The target is a DUF4114 domain-containing protein from Pedobacter sp.

Target sequence: MKNYKFCLLLLPFALSSCKKPAKETSTPIEFPTTSYTYLGAYDDQGKPILLEKDVISASLNDNIKATLPEHINITTTHPEFIKDADLVITTKSDVYITFVSERTGFSNSIGYYMYKTGSPPVKPADIQNVNFIFPNASSNDGGTLMSGDKVKLGTFDPGVSIGFVLLNNGWDKVAKVVNKNAPHFCSAKVLNPEDNIQLKPHTILFNYSAENKVMIGFEDTDRSLPECDDDFNDEVIYATFVAK

Starting minibinder sequence: MSPERLARLARRARTMTPRLVIFPFGQIQVYLSGPDPETGQPRSYGYQLDSRIATDEERAVVDRVARRYEAARAQ

Predicted complex (target, then binder):
Amino acid sequence: MKNYKFCLLLLPFALSSCKKPAKETSTPIEFPTTSYTYLGAYDDQGKPILLEKDVISASLNDNIKATLPEHINITTTHPEFIKDADLVITTKSDVYITFVSERTGFSNSIGYYMYKTGSPPVKPADIQNVNFIFPNASSNDGGTLMSGDKVKLGTFDPGVSIGFVLLNNGWDKVAKVVNKNAPHFCSAKVLNPEDNIQLKPHTILFNYSAENKVMIGFEDTDRSLPECDDDFNDEVIYATFVAK
Amino acid sequence: MSPERLARLARRARTMTPRLVIFPFGQIQVYLSGPDPETGQPRSYGYQLDSRIATDEERAVVDRVARRYEAARAQ
Repeated sequence: MKNYKFCLLLLPFALSSCKKPAKETSTPIEFPTTSYTYLGAYDDQGKPILLEKDVISASLNDNIKATLPEHINITTTHPEFIKDADLVITTKSDVYITFVSERTGFSNSIGYYMYKTGSPPVKPADIQNVNFIFPNASSNDGGTLMSGDKVKLGTFDPGVSIGFVLLNNGWDKVAKVVNKNAPHFCSAKVLNPEDNIQLKPHTILFNYSAENKVMIGFEDTDRSLPECDDDFNDEVIYATFVAK
Repeated sequence: MSPERLARLARRARTMTPRLVIFPFGQIQVYLSGPDPETGQPRSYGYQLDSRIATDEERAVVDRVARRYEAARAQ
């Protein structure tokens, strides 16, 4: 009870003693056996130190605005984009992830995990390691990631697949680390907490073929909640590949 | 958060339905849902605060939201 005049705010009473009817959050899915690493060094704002820059073209910006408008439920306009956003490596490639935008009030963290193509994780225990790409995928409220900031994930052989995980409000700006206990939302719908299978997807995936970019949009909130607007633009990134 | 963003939170929280999530170590999320007070359109908003570094103004707004949320849960 540090500086609050309302001394009950932080007591367990608010967290443990009441259960709301009908509109409670989904039961969280925990990742207790997963280890967490960082792809590279990052600064005090959670921005990767080793960055490249893409220029986000006017045509791509126009495409994103038309495709992922704020406050528009994508399930009605582009239901065909709602799918697992896992990447399949079919040719030995350098893989890059570029930050495009965020439209969220949260400092989310974005990581990836790898698996053998054809053997996807179906439960948290199947994911042994998550490697954080963007410890703080935010450009405001203490975040300094900028549109076009690009990170090389590595060089991947055919037969590898890459999944993504968003940790909602995962960046701890006081401790300057990712809070691994933050809610996890994965590119693979089976790993997501919603009881209603139609609400489990937390990613959209579509191609911007003019520039060979694989676009990925995230919903960072439990989709069973009335606070979720299903616009899937809370984080927008793209993947690019350079054949080796 | 910016003064503008905190002012928007405070205005929206007067009428929109709040929910709080309190993380270990003092991180706080505020969710608001329902009709936007300026447009009447159904909207959803999320805000983050951190009690370890919150300003007095941020604390006052969060305390008011918390009272509304706790009152709704006690019914």

All structures here are computed rather than measured, as is every verdict on whether a replacement strengthens, weakens or maintains binding.

## Mutant 1

Replacing the binder's glutamine 27 with asparagine is predicted to impair binding severely. Gln27, on strand 2, hydrogen-bonds to the backbone of the target's Asn169 and Trp171. Asparagine is one carbon shorter and may not reach, though the mutant yields no reliable pose to check.

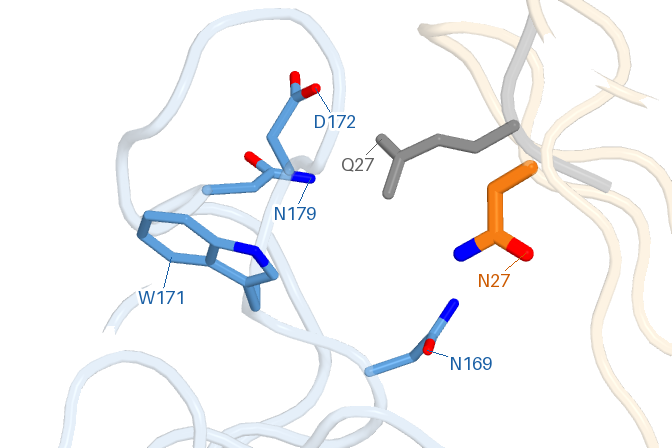
Glutamine 27 to asparagine beside Asn169 and Trp171, with the old side chain gray, the new one orange and target residues blue. These views use one predicted model apiece and draw its polar contacts as dashes; some don't hold up in repeat predictions, and the text doesn't count them.

## Mutant 2

Changing arginine 43 to methionine is also predicted to impair binding greatly. This loop arginine rests against the target's His71. Methionine offers length without the charged tip, and its complex cannot be modelled with confidence.

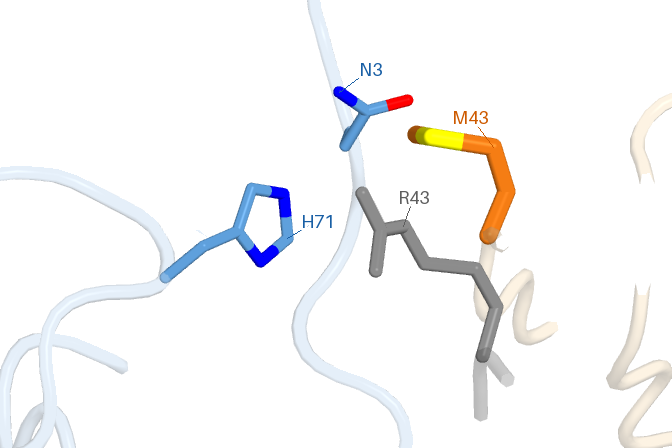
Arginine 43 to methionine, near target His71.

## Mutant 3

Aspartate 50 to alanine, on strand 3, sharply impairs predicted binding. Asp50 lies near the target's Asp172, so removing its charge might seem helpful. Yet no dependable pose emerges, and the contacts do not explain why.

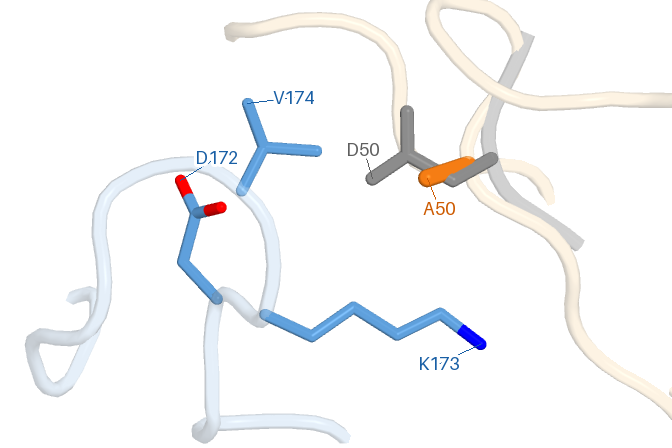
Aspartate 50 to alanine, overlaid on the earlier pose near target Asp172.

## Mutant 4

With tyrosine 47 changed to phenylalanine, binding is predicted to be badly impaired. Tyr47, on strand 3, only grazes the target's Gly105 and Phe106. Those contacts cannot explain why losing a hydroxyl leaves the pose uncertain.

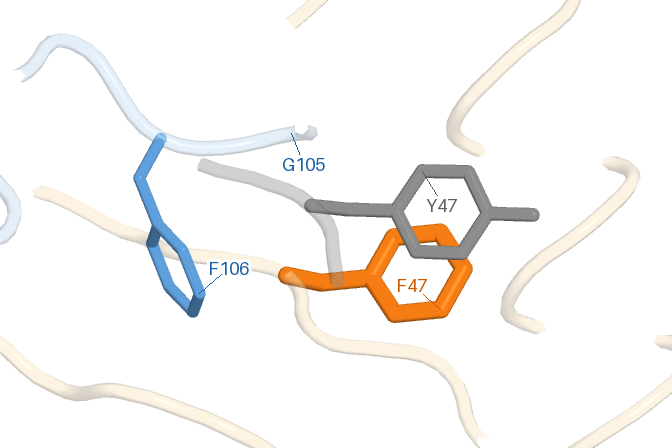
Tyrosine 47 to phenylalanine, near target Gly105 and Phe106.

## Mutant 5

Glutamine 29 to asparagine is predicted to improve binding. On strand 2, Gln29 lies against the target's Phe106 and Asn169 and hydrogen-bonds to Asn168. Asn29 keeps the Phe106 contact and bonds to both asparagines, while in the shifted pose the binder's Gln27 gains a hydrogen bond to Asn169. The shorter amide apparently fits this polar patch better, and the mutant becomes the incumbent, the best design so far.

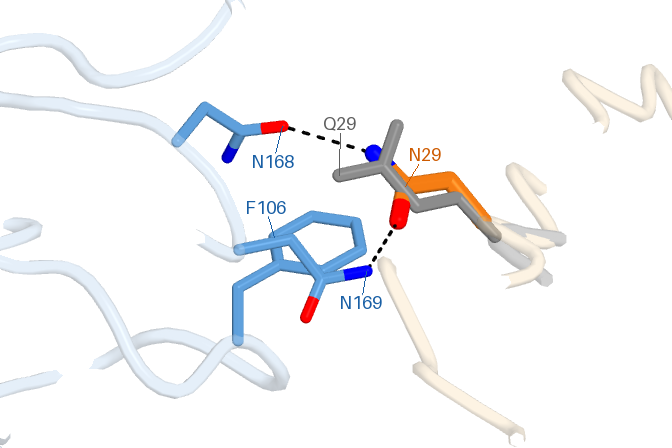
Glutamine 29 to asparagine, with target Phe106, Asn168 and Asn169.

## Mutant 6

Serine 33 to methionine, on strand 2, impairs predicted binding relative to the new incumbent. Serine touches the target's Glu227, and methionine also reaches Pro226. However, the pose moves and the binder's Gln27 loses a hydrogen bond to target Asn179. Extra nonpolar contact beside a carboxylate seems insufficient compensation.

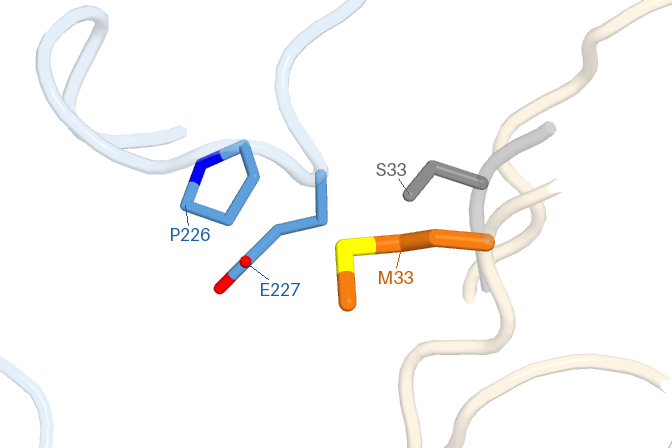
Serine 33 to methionine, with target Pro226 and Glu227.

## Mutant 7

A large impairment of binding is predicted for arginine 5 to isoleucine. From helix 1, Arg5 forms a salt bridge with the target's Asp141. Isoleucine still touches that aspartate in a shifted pose, but cannot pair with its charge, which probably explains the loss.

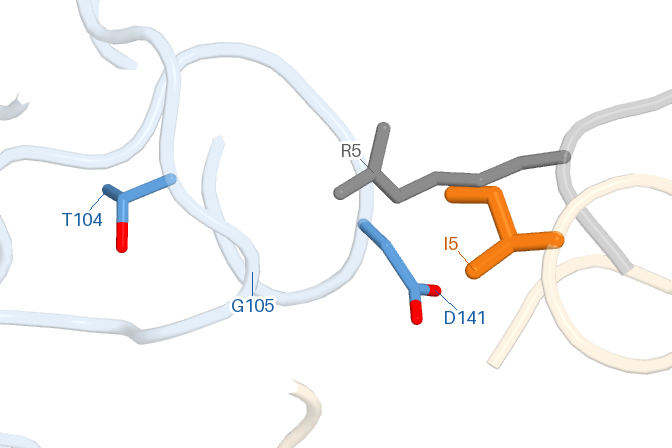
Arginine 5 to isoleucine, near target Asp141.

## Mutant 8

Replacing tyrosine 45 with methionine is predicted to impair binding. This strand 3 tyrosine brushes the target's His71, whereas methionine brushes Glu227 as the binder shifts. Such faint contacts say little about the cause.

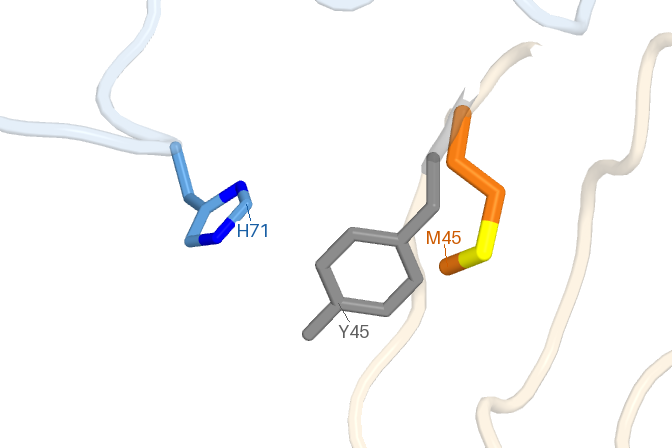
Tyrosine 45 to methionine, near target His71.

## Mutant 9

Arginine 73 to phenylalanine, in helix 2, likewise impairs predicted binding. Arg73 leans on the target's Ala22, but the ring finds no lasting partner and the pose changes. A flexible, polar side chain may suit this spot better.

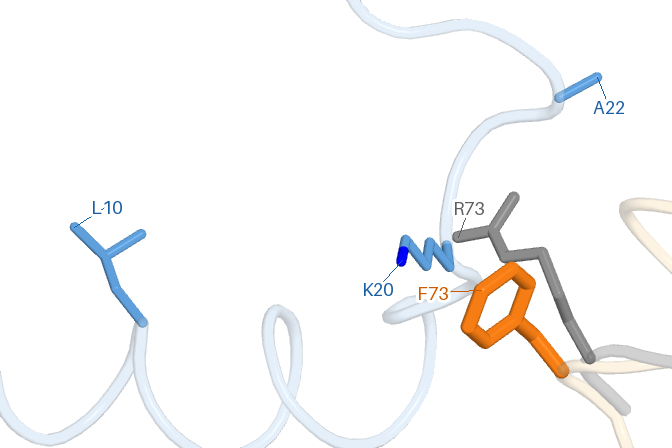
Arginine 73 to phenylalanine, near target Lys20 and Ala22.

## Mutant 10

When phenylalanine 23 becomes valine, binding is predicted to be greatly impaired. Phe23, on strand 1, sits against the target's Pro183, while valine only skims Asn179, Asn181 and Ala182. The binder's Pro24 gains a backbone hydrogen bond to Asn179, but this apparently cannot offset the lost nonpolar packing.

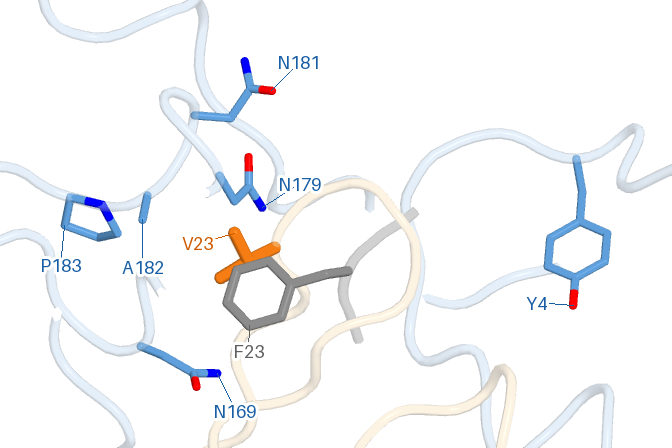
Phenylalanine 23 to valine, with target Asn179, Asn181, Ala182 and Pro183.

## Mutant 11

Alanine 66 to valine is predicted to impair binding. In helix 2, Ala66 lightly touches the target's Leu10, and valine makes no consistent target contact. The pose shifts and the binder's Gln27 loses its bond to Asn179, so the cost may be indirect.

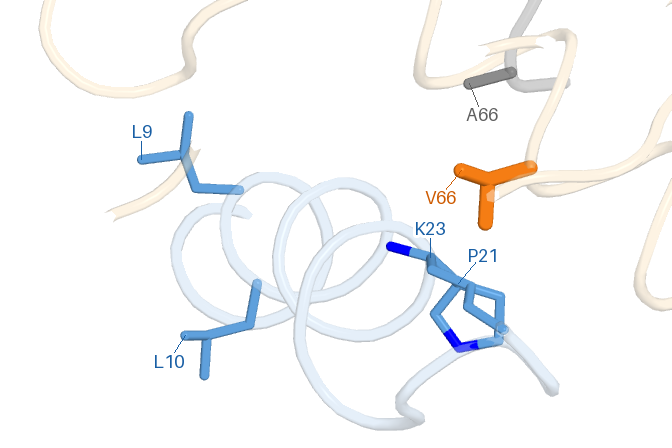
Alanine 66 to valine, near target Leu10.

## Mutant 12

Arginine 43 to asparagine heavily impairs predicted binding. As with methionine, no trustworthy pose remains. Neither a long nonpolar chain nor a short polar one substitutes beside the target's His71, suggesting that arginine's charge or flat guanidinium group matters.

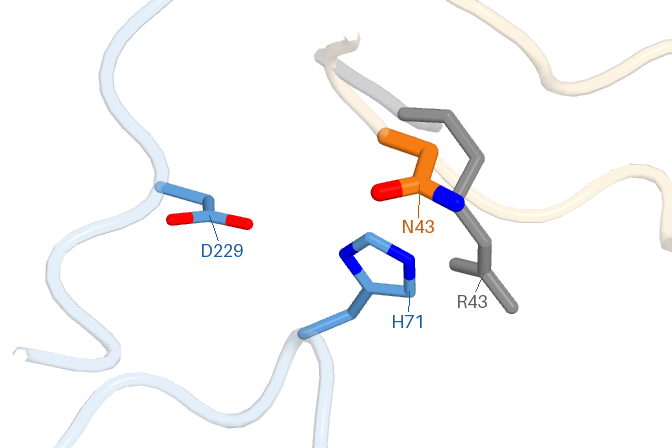
Arginine 43 to asparagine, near target His71 and Asp229.

## Mutant 13

Phenylalanine 23 to leucine is predicted to leave binding about unchanged. Leucine settles against the target's Ala182 instead of Pro183. In the shifted pose, the binder's Pro24 gains contacts with Asn179 and Asn181, and its Tyr31 bonds to Asn168. Its Arg19 loses packing with Glu227, and its Gln27 loses a bond to Asn169. Leucine seems long enough to pack where valine was not, but the incumbent keeps Phe23.

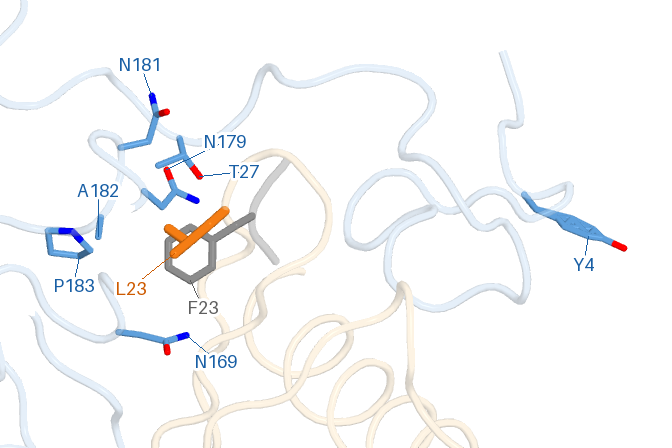
Phenylalanine 23 to leucine, with target Ala182 and Pro183.

## Mutant 14

Shortening glutamine 48 to asparagine is predicted to impair binding markedly. From strand 3, Gln48 contacts the target's Phe106, Ser107 and Asn169, hydrogen-bonding to both the backbone and side chain of Ser107. Asn48 makes only glancing contacts, and the binder shifts, breaking its Gln27 bonds to Asn169. Reach appears to be what this position needs.

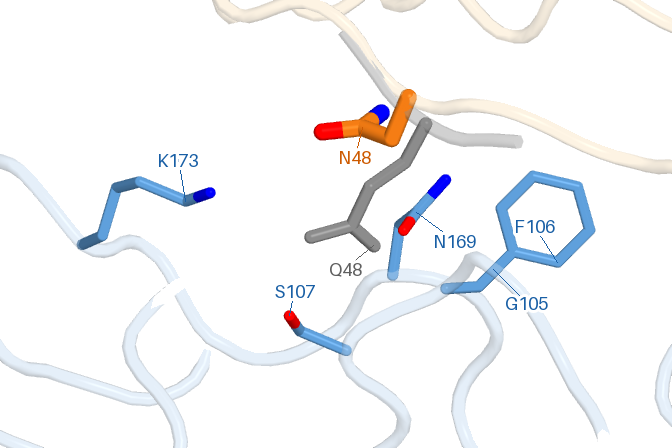
Glutamine 48 to asparagine, with target Phe106, Ser107 and Asn169.

## Mutant 15

For arginine 19 to glutamine, the prediction is severely impaired binding. Arg19, on strand 1, forms salt bridges with the target's Glu24 and Glu227 and lies along Leu225. Neutral glutamine cannot form those bridges, a likely reason that no convincing pose is found.

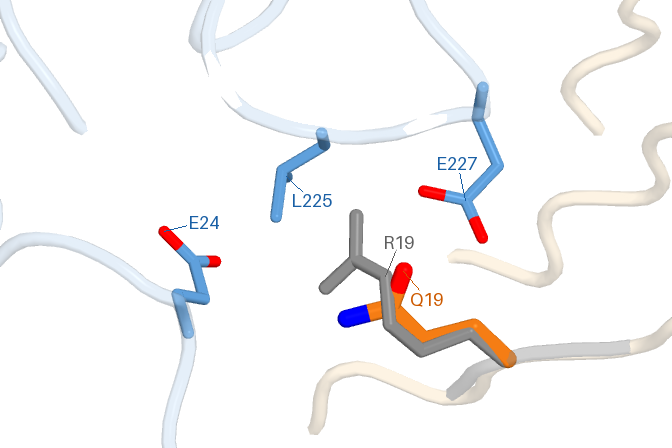
Arginine 19 to glutamine, overlaid on the earlier pose with target Glu24, Leu225 and Glu227.

## Mutant 16

Glycine 46 to alanine, on strand 3, strongly impairs predicted binding. Gly46 makes slight contact with the target's Gly105 and Phe106, and the added methyl presses on Phe106. The binder moves, gaining some contacts but losing those of its Arg19, Gln27 and Ile53 with Glu227, Asn179 and Val174, respectively. There may be no room for a side chain here.

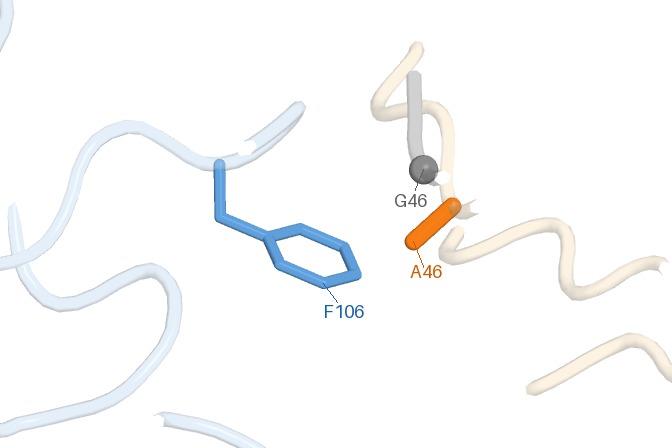
Glycine 46 to alanine, beside target Phe106.

## Mutant 17

Enlarging phenylalanine 25 to tryptophan is predicted to improve binding. This loop phenylalanine scarcely reaches the target's Asn179 and Asn181, whereas tryptophan lies against both and against Ala182. The broader ring seems to outweigh the bond from binder Gln27 to Asn179, lost as the pose adjusts. This mutant, carrying Asn29 and Trp25, becomes the incumbent.

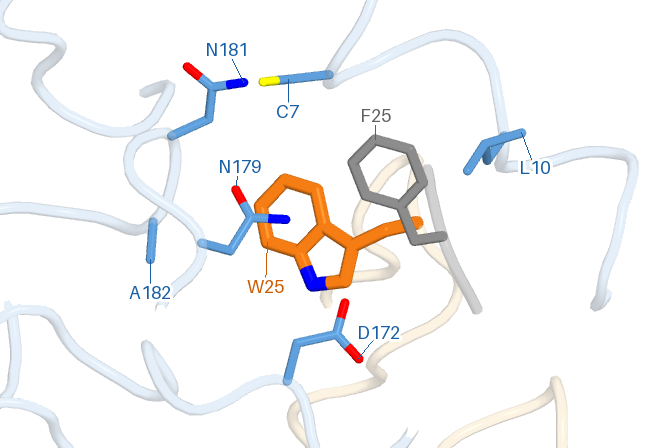
Phenylalanine 25 to tryptophan, with target Asn179, Asn181 and Ala182.

## Mutant 18

Serine 33 to arginine improves predicted binding. Serine touches only the target's Glu227, while arginine covers Pro226 and Glu227 and adds a salt bridge to the glutamate. Methionine reached the same pair without benefit, albeit before Trp25 was present, so charge is the likely difference. The replacement is kept.

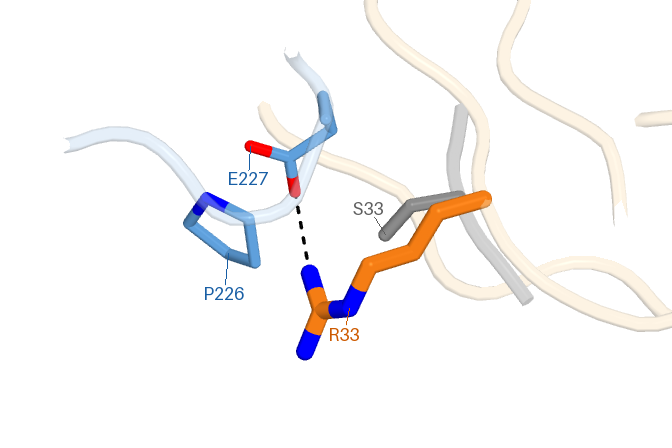
Serine 33 to arginine, with target Pro226 and Glu227.

## What the target wants

The best design is mutant 18, which combines Trp25, Asn29 and Arg33. It has a confidently modelled interface and is predicted to bind far better than the starting design.

Final sequence: MSPERLARLARRARTMTPRLVIFPWGQINVYLRGPDPETGQPRSYGYQLDSRIATDEERAVVDRVARRYEAARAQ

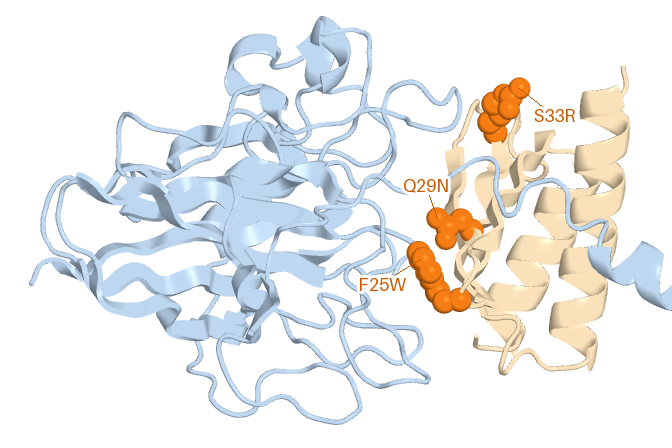
The final complex, with the target pale blue, the binder pale orange and side chains that differ from the start as orange spheres.

The predictions favor positive charge facing the target's acidic residues: binder Arg5 at Asp141, and Arg19 and Arg33 at Glu227. Binder Arg52 similarly pairs with Asp172, though it was never varied. Arginine is also preferred at position 43, against target His71.

In the central strands, they favor amides of the appropriate length. Glutamine suits position 27, reaching the target's Trp171 backbone, and position 48, reaching the Ser107 backbone. The shorter asparagine suits position 29, beside target Asn168 and Asn169. Along the target's stretch from Asn179 to Pro183, larger nonpolar side chains fare best: tryptophan at 25, and phenylalanine or leucine at 23.

The predictions argue against neutralizing the tested arginines, shortening Gln27 or Gln48, shrinking Phe23 to valine, or adding bulk at Gly46. They also favor retaining the binder's Tyr45, Tyr47, Asp50 and Ala66, a reminder that residues with faint or seemingly unfavorable contacts are not necessarily free to change.